A helical minibinder against a ketosteroid isomerase-related protein

The starting design was a 90-residue helical minibinder set against a ketosteroid isomerase-related protein from Betaproteobacteria. All structures and effects on binding described here were computed, and none was tested by experiment.

Target sequence: MSLHADQSTDVITRFNLAFQQYTPDALPALLAEHCVLENTSAGPNGLRHVGRAACLAVWQAIAADRGGRFELEEVIALGDTTLIYWCYHRISPASSTRGVNIMRVQDGLIVDARGYVKAG

Starting binder sequence: SEMERRARKLAREIVRIAKRDGAEAAIERAEEAKREKIEELRRVYGGESEEERRRMRKAFFYRVLALLAAEPGFPQDLLDEIYRRLIEDD

The predicted pose of the binder on its target:
Amino acid sequence: MSLHADQSTDVITRFNLAFQQYTPDALPALLAEHCVLENTSAGPNGLRHVGRAACLAVWQAIAADRGGRFELEEVIALGDTTLIYWCYHRISPASSTRGVNIMRVQDGLIVDARGYVKAG
Amino acid sequence: SEMERRARKLAREIVRIAKRDGAEAAIERAEEAKREKIEELRRVYGGESEEERRRMRKAFFYRVLALLAAEPGFPQDLLDEIYRRLIEDD
């Protein structure tokens, strides 16, 4: 039994629940102080957000948004790295976006995340 | 949406103030915006619980913070402080 795999699974499960249940307040405890997010949308900082507050700003805004619905498709744990396959549904106008987040967990905290969306 | 439009307006204002008048002025504007939003929500949504109004306020400011985080060259330490003032002091 690997304690690192158990910690990573717990953190990623709680991360996903924050979006499924619209509980942005659950997110601050999951992130390392120097967390880095390379988000799916284009941004002026080269799609990178550095630091816990920057990552929280992005993720908490999404988790709080009741105009969208997060659907978890598959979670694949590979040591300290987890692939989260998801679909995000908007209600008005109706649309769906499918993507994958590549998450890295160290010492029970998310330290790195990269997101990609399926084109078209 | 109206929330998105208002969040973008405030984020642009905070960015402008930070560039022109410095970090402390930007923090003061953010705190003023928090007080204004609290008063607005009490007036408009007075029938809702305090917890519900807090959730509405945070949802608005999460969006403002996300816009600041995406702004080219916006200082990391300033973003951290504004986050604390808007989100953590409840």

The binder's third and fourth helices lay against the target helix that includes Ala53 to Ala64. From the third helix, Tyr62 packed against target Pro24, Gln60, Ala61 and Ala64 and hydrogen-bonded to Asp25. Binder Lys58 formed a salt bridge with the same aspartate, Ala69 rested on target Ala54, and Arg55 lay near the like charge of target Arg66. From the fourth helix, Gln76 hydrogen-bonded to the backbone of target Val50, Leu79 covered target Ala54, and Tyr83 lay across target Ala53, Leu56 and Gln60, with a hydrogen bond to that glutamine. Mutations are numbered on the binder, and each trial was built on the running best and compared with it.

Trial 1 made K58R/Y62F/A70F in the third helix. Lys58 and Tyr62 had both engaged target Asp25, while Ala70 had only grazed target His49. The modelled interface deteriorated sharply, and the variant could not be placed reliably on the target. Phenylalanine at 62 lacks the hydroxyl that bonded to Asp25, and at 70 it adds much bulk, but the loss could not be assigned to any one mutation.

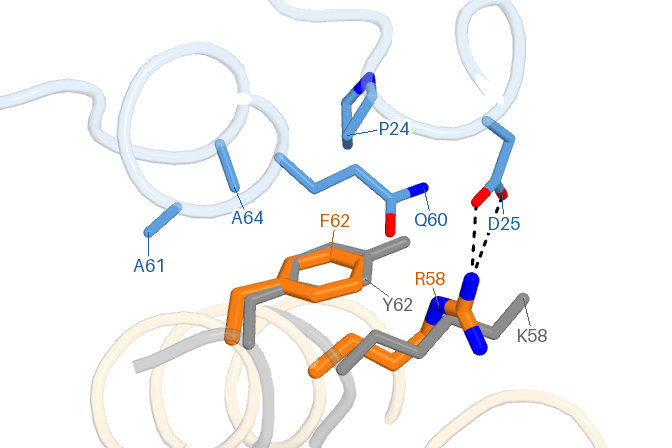
Y62F and K58R near target Pro24, Asp25, Gln60, Ala61 and Ala64, with old side chains in gray, new ones in orange and target residues in blue. Here and below, any dashes link polar atoms that lie close in one sampled model; the text follows the consensus of the predictions, so the two can differ.

Trial 2 introduced E39R in the second helix, where the glutamate had no lasting contact with the target. The variant scored below the starting design. The arginine made no stable contact either, so the interface offered no explanation, although reversing a charge can disturb a binder's own helices.

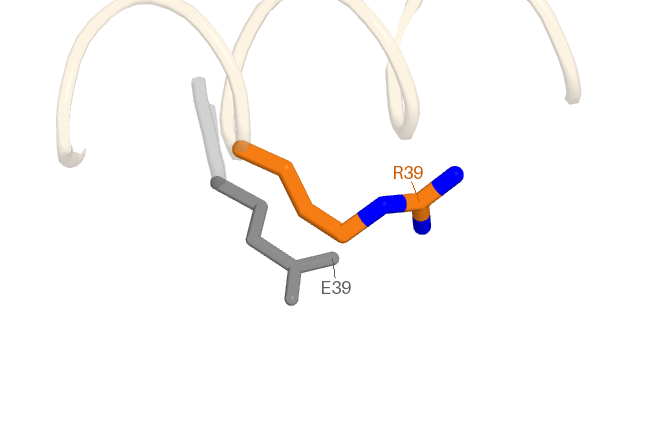
E39R, with no target residue near enough to be drawn.

In trial 3, M3F replaced a first-helix methionine that had no steady partner on the target. The mutation was predicted to be harmless but brought no gain. The phenylalanine also found no partner, and the starting design remained the running best.

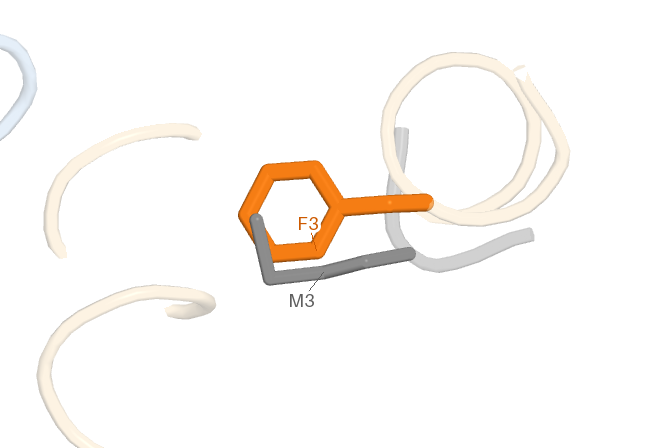
M3F, shown without target residues because none lies close by.

Trial 4 combined A23G/A70S/L79F. Ala23, in the second helix, had been clear of the target, Ala70 had brushed target His49, and Leu79 had packed against target Ala54. The modelled interface improved, and all three mutations were carried forward. Phe79 spread over target Ala53 as well as Ala54, Ser70 lightly touched target Pro44, Asn45 and His49, and Gly23 remained out of contact. Binder Ala69 also gained a backbone hydrogen bond to His49. A closer fit along this edge may have helped, though the credit belonged to the set as a whole.

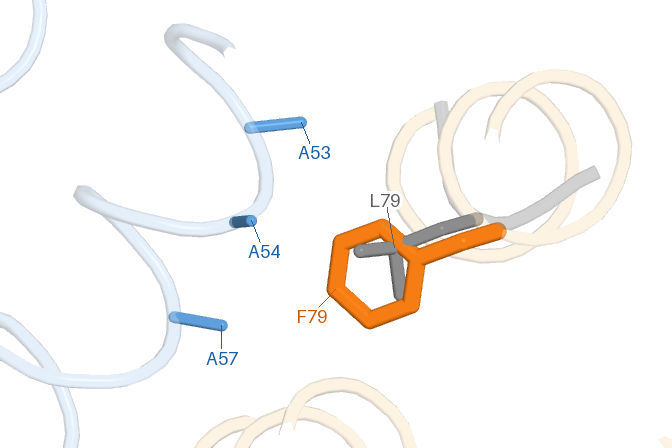
L79F beside target Ala53, Ala54 and Ala57.

Trial 5, F79Y, added a hydroxyl to the ring that covered target Ala53 and Ala54. This was predicted to be very harmful, and no dependable bound arrangement emerged. Alanine side chains offer no hydrogen-bonding partner, so the hydroxyl may have been too costly to bury there, or may have made the side chain too long.

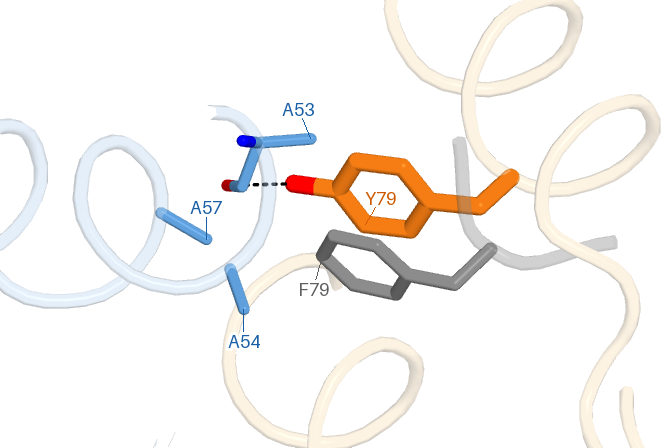
F79Y with target Ala53, Ala54 and Ala57.

Trial 6 tested D80M at the next position of the fourth helix, where the aspartate just reached target Ala53. The variant scored far below the running best, and its position on the target was uncertain. So slight an original contact did not account for the loss.

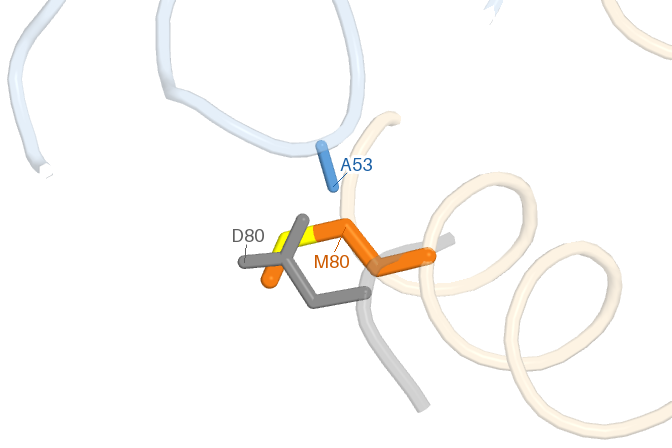
D80M next to target Ala53.

In trial 7, Q76Y replaced the glutamine that hydrogen-bonded to the backbone of target Val50. The modelled interaction got much weaker. The tyrosine packed against Val50, but the hydrogen bond was gone. An exposed strand backbone is well served by a flexible amide, and ring packing was apparently a poor substitute.

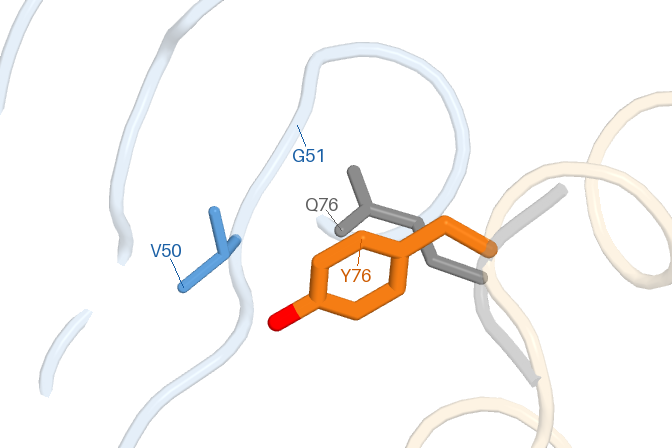
Q76Y near target Val50 and Gly51.

Trial 8 made K58R/S70V/E71N. Lys58 had paired with target Asp25, Ser70 had skimmed target Pro44, Asn45 and His49, and Glu71, in the loop after the third helix, had made a backbone hydrogen bond to Asn45. The modelled interface deteriorated severely, leaving no trustworthy placement of the binder. A branched valine and an altered loop residue might have disturbed the end of the helix, but the three effects could not be separated.

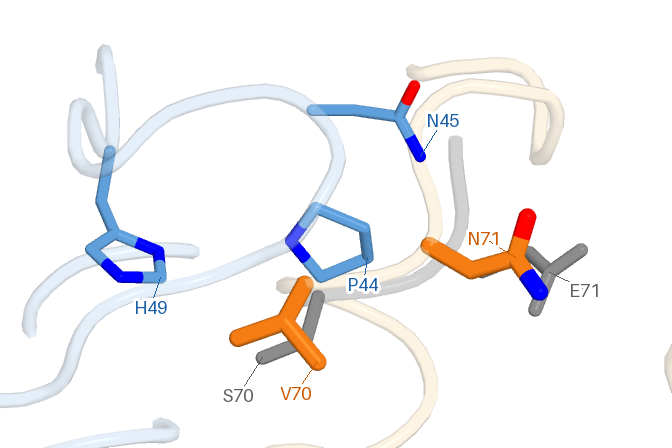
S70V and E71N beside target Pro44, Asn45 and His49.

Trial 9 took K58R alone, again at the lysine that paired with target Asp25. The modelled interaction got stronger, and this variant became the running best. Arg58 kept the salt bridge, and its longer reach and flat guanidinium group probably suited the carboxylate better. The losses in trials 1 and 8 therefore seemed to stem from the accompanying mutations, which had masked a useful one.

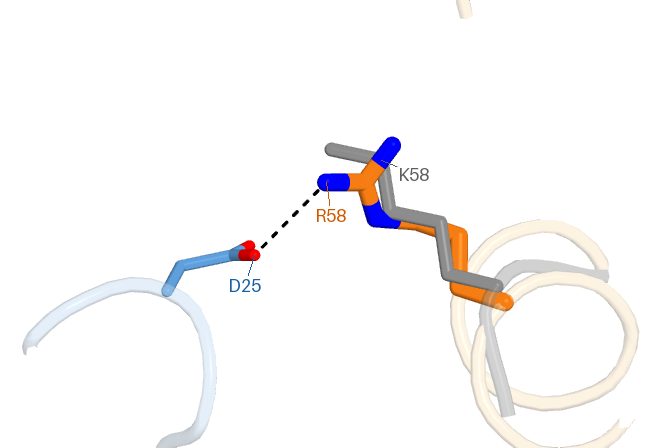
K58R with target Asp25.

Trial 10 introduced F61L at a third-helix position with no persistent target contact. The mutation was predicted to be helpful and was kept. Leu61 did not engage the target either, although binder Arg54 now formed a salt bridge with target Asp25. The smaller side chain may have let the helix settle differently, but the contacts did not establish whether the new bridge caused the gain or merely accompanied it.

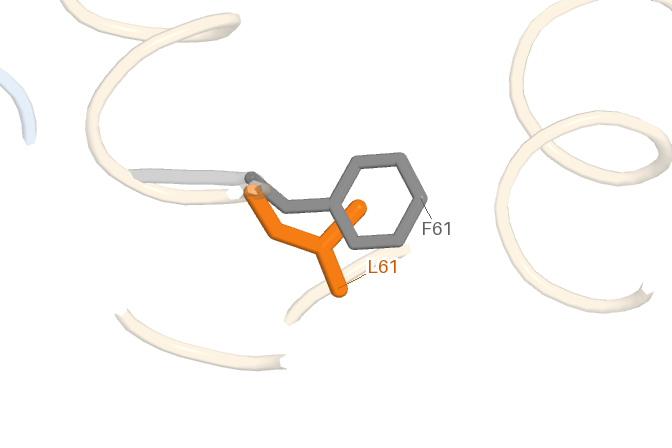
F61L, with no target residue within drawing range.

In trial 11, F79W enlarged the ring lying on target Ala53 and Ala54. The variant scored far below the running best and gave no convincing complex. Taken with the tyrosine result, this suggested that the site had little tolerance for a ring larger or more polar than that of phenylalanine.

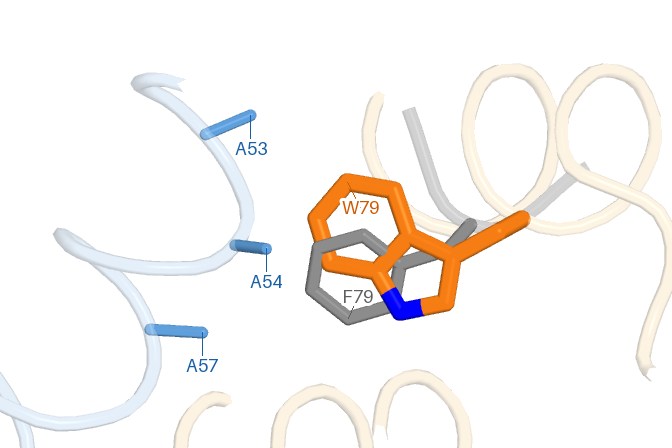
F79W against target Ala53, Ala54 and Ala57.

Trial 12 made Y83T. In the running best, Tyr83 lay across target Ala53, Leu56 and Ala57 and hydrogen-bonded to Gln60. The mutation was predicted to be highly harmful, and the binding arrangement became unreliable. Threonine retains a hydroxyl, but it is probably too short to cover that nonpolar surface or reach the glutamine.

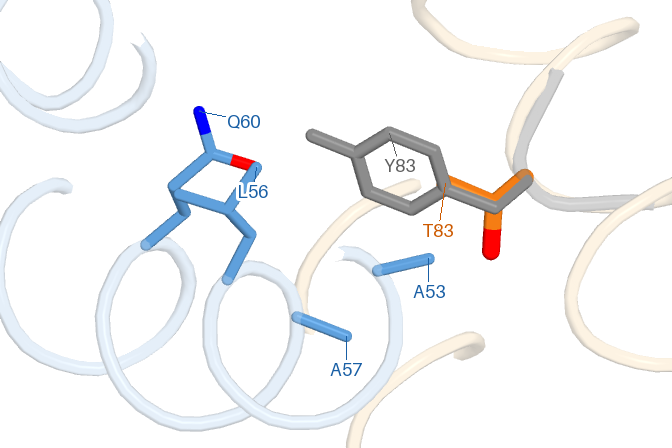
Y83T laid onto the earlier design's pose, with target Ala53, Leu56, Ala57 and Gln60.

Trial 13 combined M3R/A66S/S70V. Met3 had no regular contact, Ala66 lightly touched target Ala57, Val58 and Ala61, and Ser70 by now grazed target Leu47 and His49. The modelled interface deteriorated greatly. Arg3 gained a salt bridge with target Asp65, Val70 packed against Leu47 and His49, and Ser66 kept the alanine's light contacts. However, binder Ala69 lost its backbone hydrogen bond to His49, and binder Tyr83 left target Ala57. The new contacts may have come at the cost of displacing the binder, with no single mutation clearly responsible.

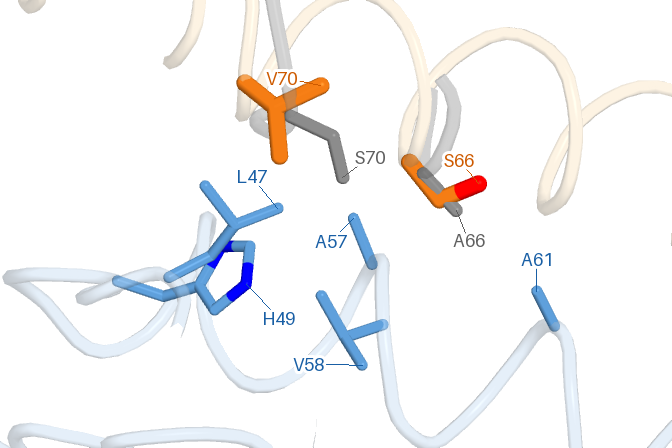
S70V and A66S with target Leu47, His49, Ala57, Val58 and Ala61.

Trial 14, Y83N, returned to the tyrosine that covered target Ala53, Leu56 and Ala57 and bonded to Gln60. The modelled interaction became far weaker. Asn83 held no steady contact, and binder Arg54, Ala69 and Gln76 lost their polar links to target Asp25, His49 and Val50, respectively. Binder Arg63 picked up a salt bridge with target Asp65 and Phe79 reached target Ala57, without making up the loss. Such scattered changes suggested that the tyrosine helped to orient the whole binder.

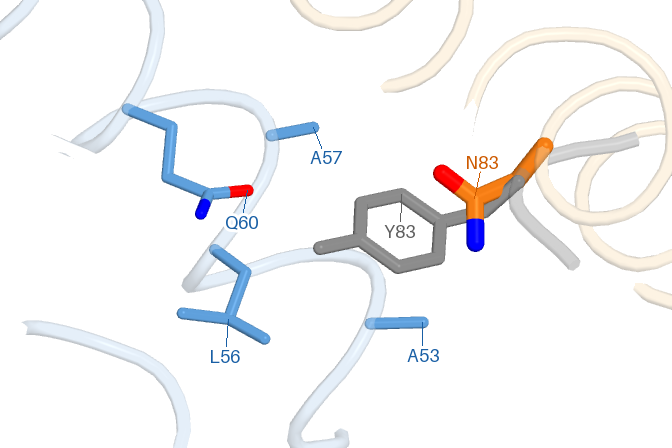
Y83N near target Ala53, Leu56, Ala57 and Gln60.

Trial 15 made R55V/A66N/F79H. Arg55 had sat near the positive charge of target Arg66, Ala66 had brushed target Ala57, Val58 and Ala61, and Phe79 had covered target Ala53 and Ala54. Together the mutations scored far below the running best. Val55 was out of contact, Asn66 pressed more closely on the alanine's neighbours, and His79 still lay on both target alanines. Binder Ala69 lost its hold on target His49 and Ala54, and Tyr83 its contact with target Ala57. Placing polar groups on a nonpolar face plausibly outweighed any relief of charge repulsion, though no mutation was isolated.

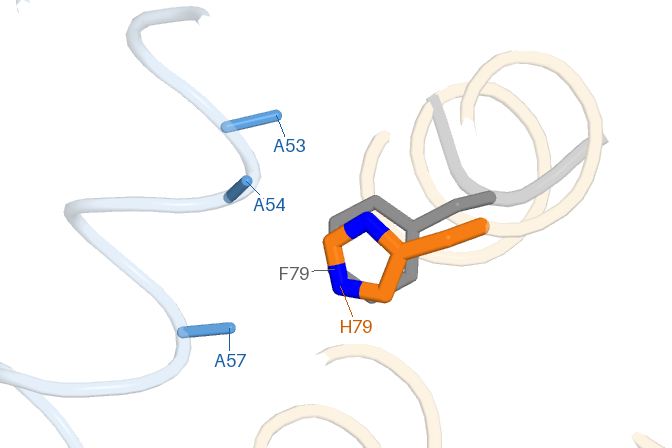
F79H beside target Ala53, Ala54 and Ala57.

In trial 16, F79K put a charged side chain in place of the ring on target Ala53 and Ala54. A large deterioration of the modelled interface followed. The lysine made no lasting contact, probably because its ammonium group favored water over a patch of methyl groups.

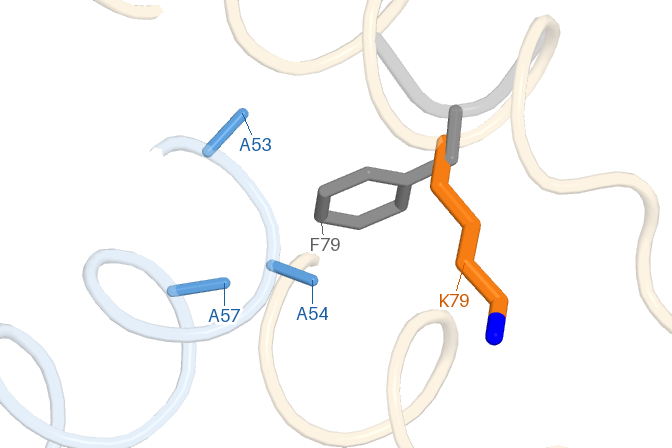
F79K with target Ala53, Ala54 and Ala57.

Trial 17 tested R54Q at the arginine that shared target Asp25 with binder Arg58 and Tyr62. The variant scored about level with the running best and was not kept. Gln54 had no steady target contact, so the salt bridge appeared dispensable, perhaps because the aspartate was already well partnered. This also made the bridge an unlikely explanation for the gain from F61L.

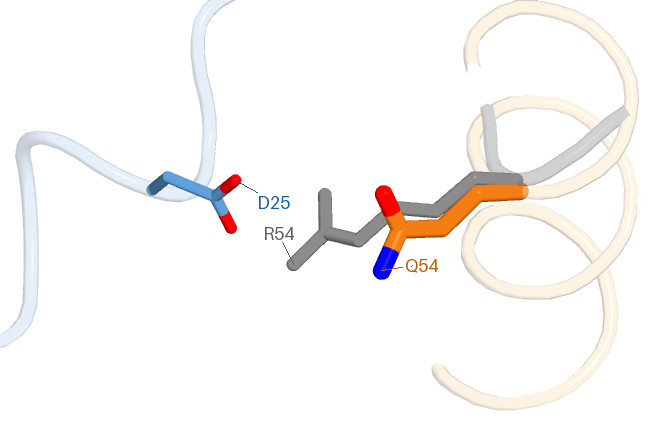
R54Q near target Asp25.

Trial 18, F79L, restored the original residue in place of the phenylalanine on target Ala53 and Ala54. The reversal was predicted to be harmless, with no clear gain, and Phe79 stayed. Leucine packed only against Ala54, and binder Tyr83 lost contact with target Ala57. A nonpolar side chain of moderate size thus seemed sufficient, which cautioned against crediting the gain in trial 4 to phenylalanine alone.

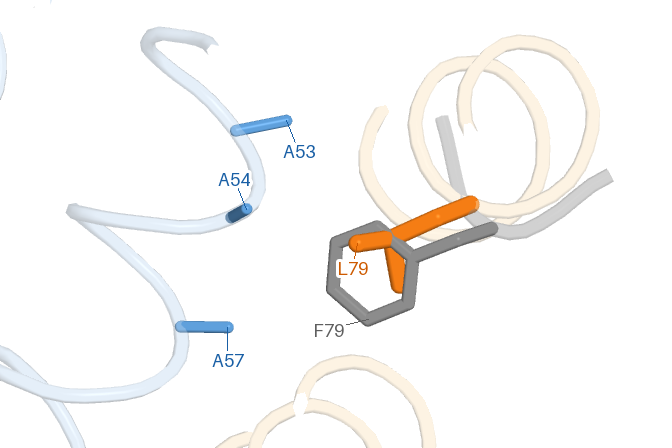
F79L against target Ala53, Ala54 and Ala57.

Trial 19 made Y62E at the tyrosine that packed against target Pro24, Gln60, Ala61 and Ala64 and hydrogen-bonded to Asp25. The mutation was predicted to be severely harmful, and the binder could no longer be positioned with confidence. Glutamate removed the ring and would bring a negative charge toward the aspartate, and either change could explain the result.

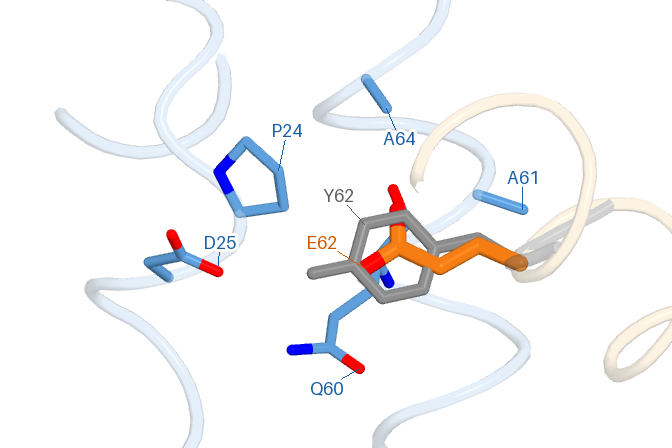
Y62E laid onto the earlier design's pose, with target Pro24, Asp25, Gln60, Ala61 and Ala64.

The best design overall came from trial 10 and carried A23G/K58R/F61L/A70S/L79F. It scored far above the starting design, and its interface was modelled with confidence. That interface also included a salt bridge between binder Glu88 and target Arg52, which no trial probed.

Final binder sequence: SEMERRARKLAREIVRIAKRDGGEAAIERAEEAKREKIEELRRVYGGESEEERRRMRRAFLYRVLALLASEPGFPQDLFDEIYRRLIEDD

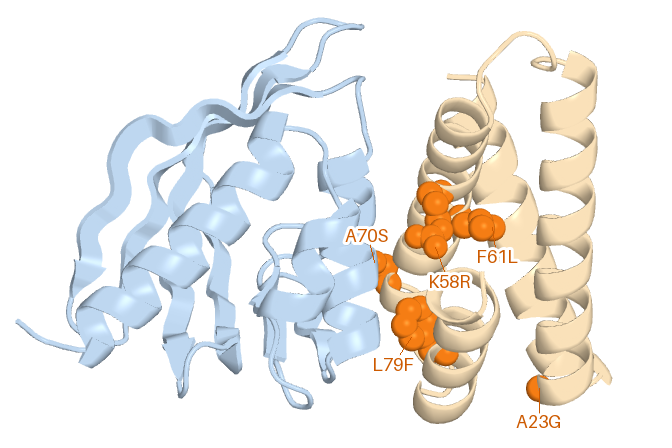
The whole final complex, with the target in pale blue, the binder in pale orange and the side chains that differ from the start as orange spheres.

For this target, the predictions favored a binder that covers the alanine-rich helix with nonpolar surface and makes polar contacts around its edges. Binder Tyr62 and Tyr83 appeared to carry much of the interface, each combining ring packing with a hydrogen bond, to target Asp25 and Gln60 respectively. Smaller polar or acidic replacements fared badly. Position 79, over target Ala53 and Ala54, called for phenylalanine or leucine, while tyrosine, tryptophan and lysine were strongly disfavored. Arginine was preferred to lysine at 58 opposite target Asp25, whereas a further positive charge at 54 was optional. Glutamine was favored over tyrosine at 76, where it bonded to the target's Val50 backbone.

The predictions also supported keeping binder Ala69 close to target His49 and Ala54, with alanine at 66 and a small residue at 70, although the evidence there came only from combined mutations. Leucine was preferred to phenylalanine at 61, while arginine at 39 and methionine at 80 were best avoided, for reasons the contacts did not reveal. New contacts were a poor bargain in these models whenever they came with the loss of the hydrogen bonds to the target's strand.